# Antibody mutations at a loop-and-helix site on a sulfurtransferase-like protein

A loop methionine, flanked by glutamate- and arginine-bearing helices, marks this site on thiosulfate sulfurtransferase like domain containing 1 from Leporidae. The binder is an antibody Fv, numbered sequentially along each chain. All structures and binding outcomes here are computed, not measured.

Target: MAGGARAPSSAPTVSLPELRSLLAAGRARLFDVRSREEAAAGTIPGALNIPVSELESALQMEPAAFQARYSAQKPTLEEENLVFFCQMGRRGSQAAQLARKLGYTGARNYAGAYREWLEQQG

Starting design: VH: QVQLQESGPGLVKPSETLSLTCAVSGHTITRKDFWGWIRQPPGRGLEWIGSIYNNRITYTNPSLKSRATISVDTSKNQFSLKLNSVTAADTAVYYCARIDRAYLMLDYWGQGTLVTVSS VL: DIQLTQSPSFLSASVGDRVTIICRASQGIDLDLAWYQQKPGKAPKLLIYAVDKLQSGVPSRFSGSGSGTEFTLTISSLQPEDFATYYCQQSFDLRFTFGQGTKVEIK

Initially, VH CDR-H2 meets target E37 and A41, while CDR-H3 reaches Q87, M88 and the helix spanning Y114 to E119. VL covers target M88 to R91, along with S35 and E38. Each variant is built on, and compared with, the best design so far.

## VL F to E at position 92 and D to S at position 93

Together, these mutations leave predicted affinity about level and are not kept. VL E92 only grazes target R90 and R91, whereas F92 packed against R91. VL S93 removes a charge near target E37 and E38, and trades a hydrogen bond to S35 for a backbone bond to E38. Gains and losses may cancel.

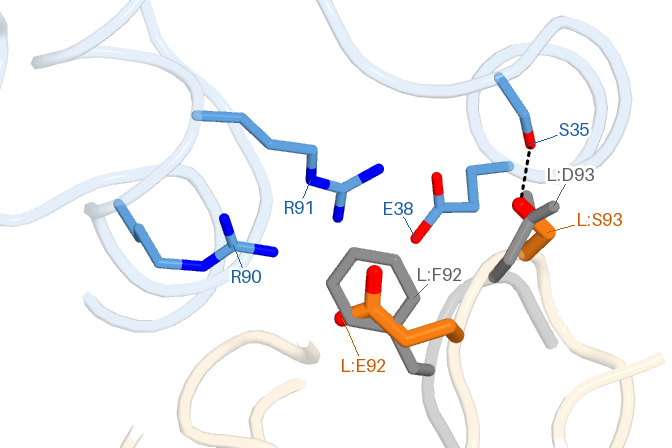
VL F to E at position 92 and D to S at position 93 near target S35, E38, R90 and R91, with old side chains gray, new ones orange and target residues blue. Each close-up shows one of several predicted models, with close polar atoms joined by dashes; a bond that most other predictions lack is treated as absent in the text.

## VL D to N at position 93

The modelled interface improves, and N93 is carried forward. The amide preserves the hydrogen bond to target S35 without placing negative charge beside E37 and E38, which probably relieves repulsion.

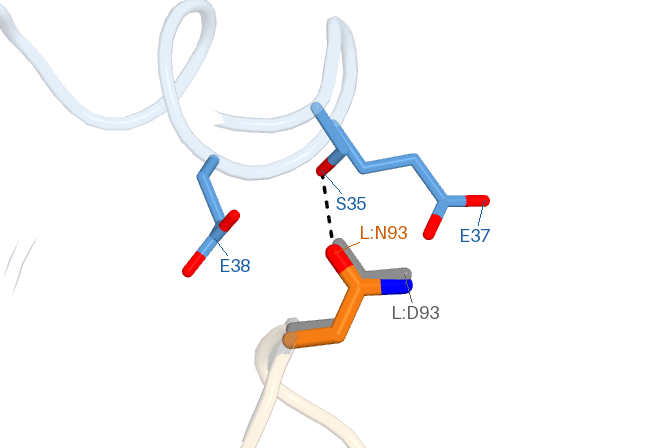
VL D to N at position 93, with target S35, E37 and E38.

## VH A to D at position 102 and VL D to W at position 30

This pair is strongly disfavored by the calculation and is dropped. No reliable binding pose emerges. VH A102 had nestled against target R115 and L118, while VL D30 hydrogen-bonded to the backbone of G89 and R90. Either new charge at the former or bulk at the latter could be responsible.

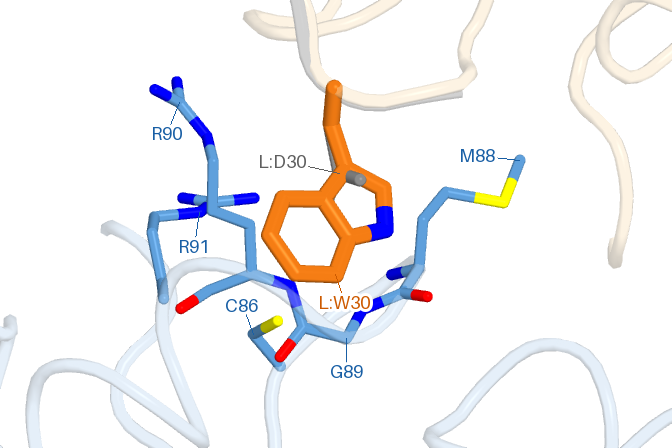
VL D to W at position 30, overlaid on the earlier design's pose, with target C86, M88, G89, R90 and R91.

## VL L to G at position 31 and F to L at position 92

The variant is expected to be a stronger binder, and both mutations stay. VL G31 gives up most of the contact with target M88, while L92 still rests on R91. VL D30 stops packing against target R90 but gains hydrogen bonds to the backbone of Q87, M88 and R91. Smaller side chains may let D30 settle into the loop, though neither mutation is tested alone.

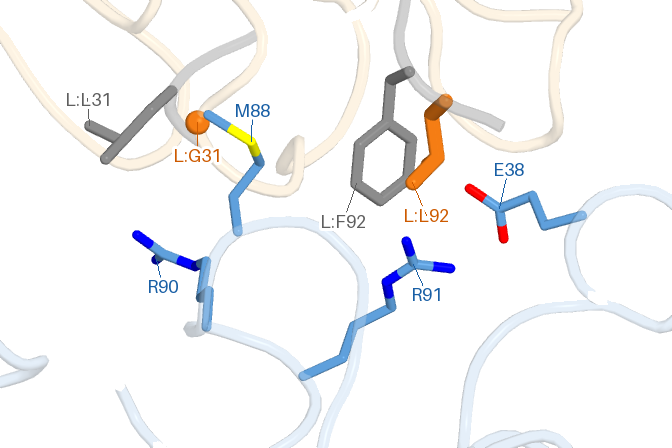
VL L to G at position 31 and F to L at position 92, with target E38, M88, R90 and R91.

## VH R to Y at position 101 and Y to H at position 103

Predicted affinity falls sharply, and the pair is discarded. The variant cannot be placed with confidence. VH R101 had contacted target L118 and bonded through its backbone to Q87. VH Y103 had lain across target M88, R115 and E119, hydrogen-bonding to E119, a reach that the shorter histidine may lack. The two effects cannot be separated.

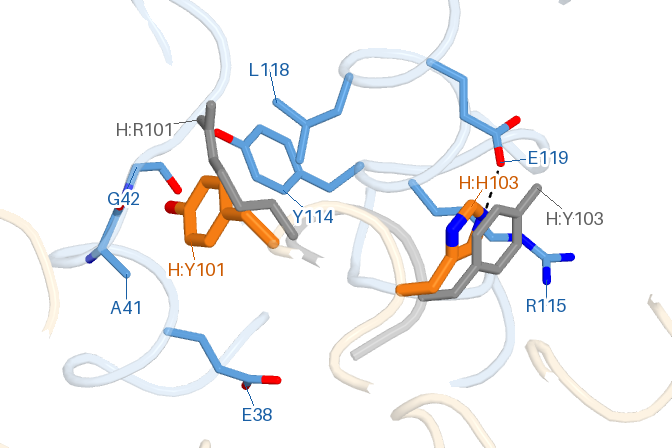
VH R to Y at position 101 and Y to H at position 103, with target E38, A41, Y114, R115, L118 and E119.

## VH K to L at position 32 and VL D to W at position 32

The modelled interface deteriorates greatly, so neither mutation is retained. The binding pose becomes uncertain. VH K32 had only brushed target G122, whereas VL D32 sat against M88, where tryptophan might be too large.

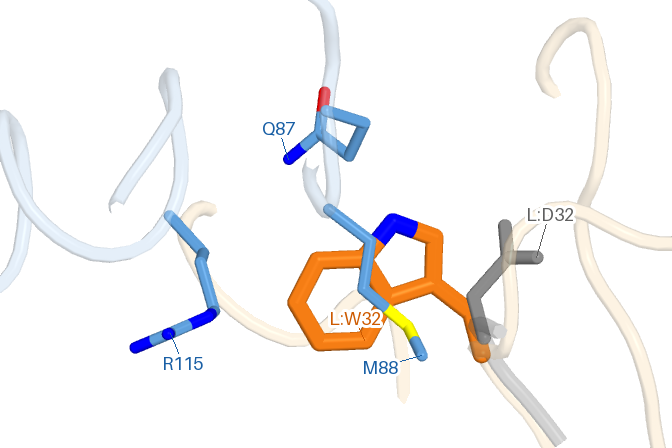
VL D to W at position 32, with target Q87, M88 and R115.

## VH K to G at position 32

Predicted affinity hardly moves, and the lysine stays. Glycine makes no stable target contact, so the faint contact with target G122 appears dispensable. This casts suspicion on the VL tryptophan in the preceding variant, without proving it responsible.

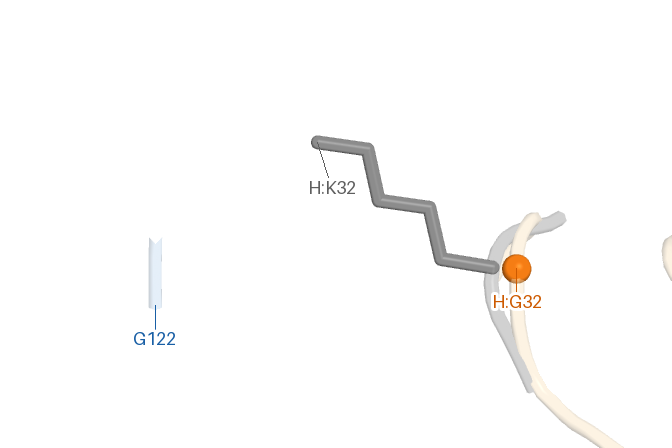
VH K to G at position 32, with target G122.

## VH Y to R at position 53

This variant is expected to be a much weaker binder and is set aside. Arginine still touches target A41, but its hydrogen bond goes to the backbone of A40 rather than A41. Packing is also lost between VH Y59 and target E37, and between VL N93 and target S35. A long, charged side chain may suit this alanine patch poorly.

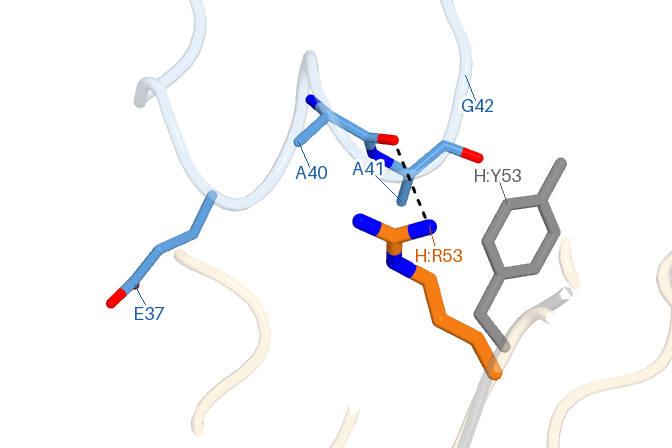
VH Y to R at position 53, with target E37, A40, A41 and G42.

## VL L to I at position 92

The calculation disfavors isoleucine, so leucine remains. Both pack against target R91, and the contacts do not explain the difference. Branching nearer the backbone may make isoleucine a poorer fit.

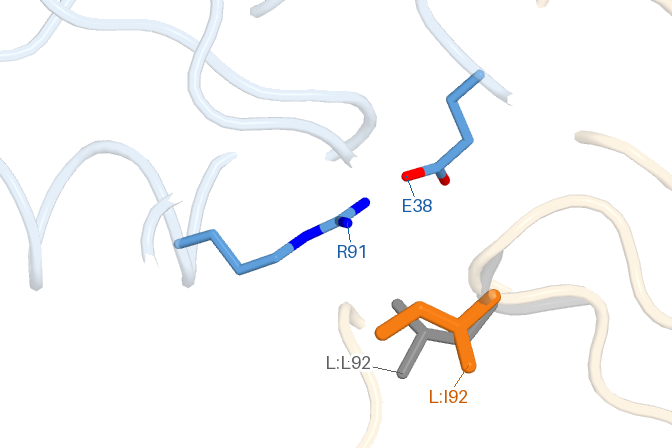
VL L to I at position 92, with target E38 and R91.

## VH R to F at position 101

Predicted affinity falls steeply, and arginine is retained. With no dependable pose, the former contacts with target Q87 and L118 cannot be followed. Arginine's flexibility or charge may matter here in a way that a rigid ring cannot replace.

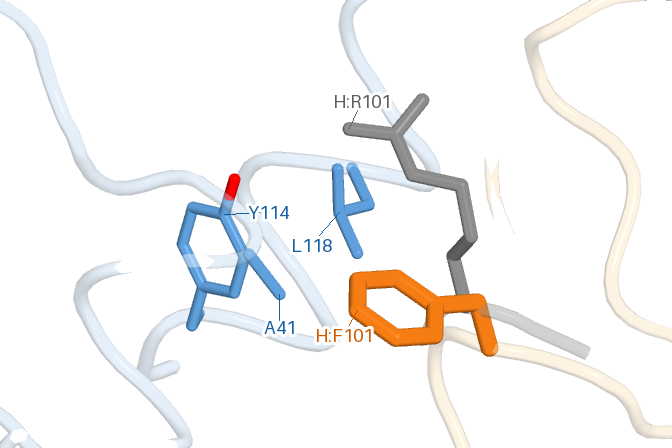
VH R to F at position 101, with target A41, Y114 and L118.

## VH Y to K at position 53

The modelled interface deteriorates, and lysine is not adopted. It lies against target A41 without the tyrosine's hydrogen bond. VH Y59 also loses its packing on target E37, and VH R101 its backbone bond to target Q87. As with arginine, a long cationic side chain seems to unsettle neighboring contacts.

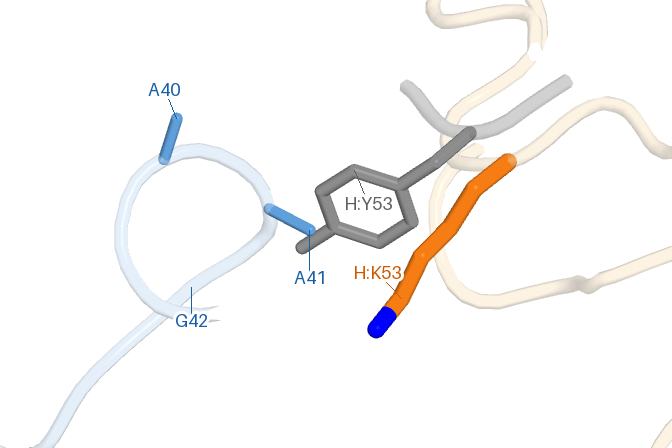
VH Y to K at position 53, with target A40, A41 and G42.

## VH Y to L at position 59 and VL L to N at position 92

The calculation shows no clear preference, and the best design so far stands. VH L59 packs against target E37 but cannot hydrogen-bond to its backbone as tyrosine did, and VL N92 scarcely reaches target R91. VL N93 loses its bond to target S35, and VH Y53 leaves target A41. New packing by VH F34 and N54 on target A41, and VH I57 on target A40, may compensate.

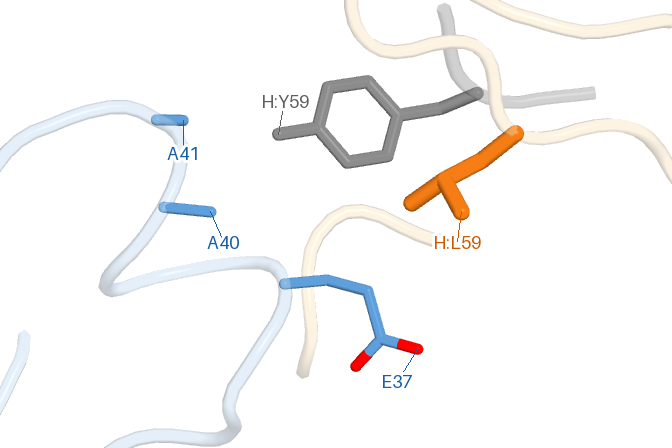
VH Y to L at position 59, with target E37, A40 and A41.

## VH Y to L at position 53

Predicted affinity rises, and L53 is carried forward. Leucine keeps the packing against target A41, VH F34 joins it, and VH N54 takes over the hydrogen bond to that alanine's backbone. VL N93 loses its bond to target S35. A compact, nonpolar side chain apparently suits the patch and leaves its neighbors room.

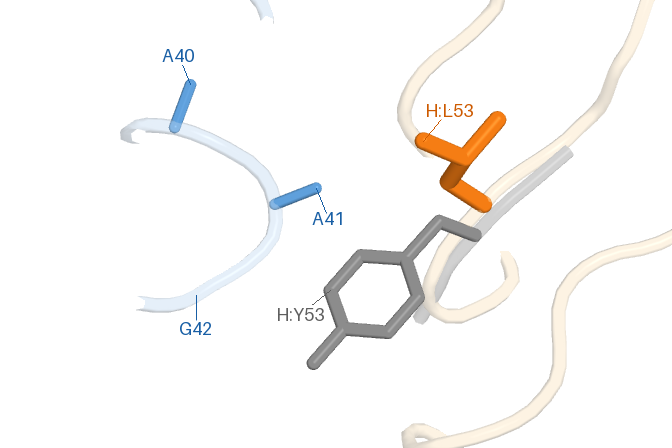
VH Y to L at position 53, with target A40, A41 and G42.

## VH R to F at position 101 and Y to T at position 103

A much weaker binder is expected, and the pair is rejected. VH F101 packs against target A41, Y114 and L118 and keeps the backbone bond to Q87. VH T103 retains only target R115, abandoning M88 and E119. VH F34 and N54 lose contacts with target A41, and VH Y59 loses its bond to target E37. Since F101 alone is also strongly disfavored, threonine cannot take all the blame.

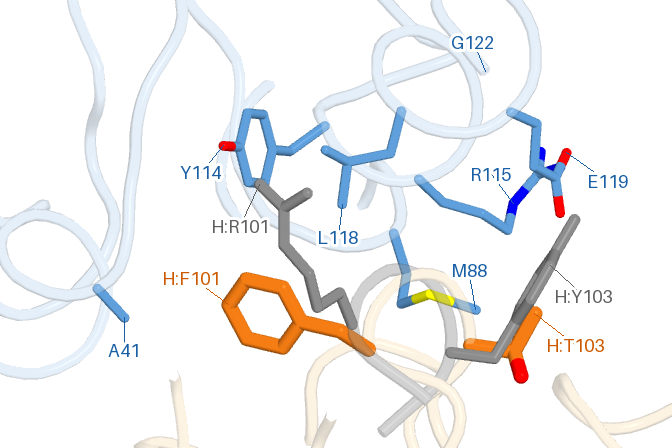
VH R to F at position 101 and Y to T at position 103, with target A41, M88, Y114, R115, L118 and E119.

## The resulting design and the target's preferences

The best design overall combines VH L53 with VL G31, L92 and N93. Its interface is confidently modelled, and its predicted affinity is far above that of the start.

Final design: VH: QVQLQESGPGLVKPSETLSLTCAVSGHTITRKDFWGWIRQPPGRGLEWIGSILNNRITYTNPSLKSRATISVDTSKNQFSLKLNSVTAADTAVYYCARIDRAYLMLDYWGQGTLVTVSS VL: DIQLTQSPSFLSASVGDRVTIICRASQGIDGDLAWYQQKPGKAPKLLIYAVDKLQSGVPSRFSGSGSGTEFTLTISSLQPEDFATYYCQQSLNLRFTFGQGTKVEIK

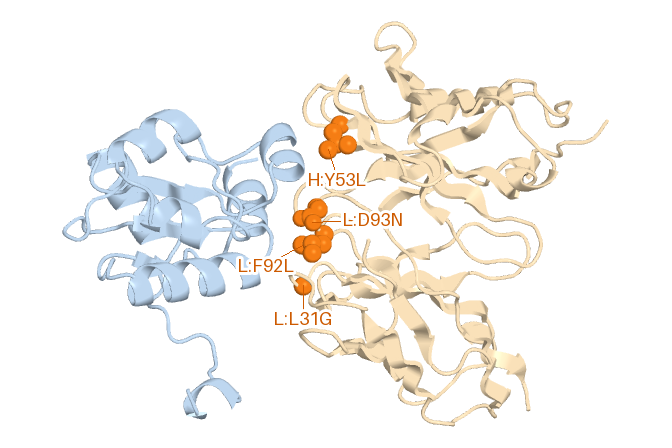
The whole final complex, with the target pale blue, the binder pale orange and side chains that differ from the start as orange spheres.

The predictions favor retaining VH R101, A102, Y103 and L104, which span target Q87, M88 and the R115 to E119 surface. They also favor a small, acidic VL D30 that bonds to the target loop's backbone and forms a salt bridge with R91, alongside VL D32 against target M88. Of these, only R101 is tested alone.

Around this core, the calculation prefers compact, nonpolar VH L53 on target A41, neutral VL N93 beside target E37 and E38, and VL G31 paired with L92, which lies on target R91. It argues against long positive side chains at VH 53, aromatic rings at VH 101 and isoleucine at VL 92. Tryptophan at VL 30 or 32, aspartate at VH 102 and shorter residues at VH 103 also look risky, although each appears only in a paired mutation.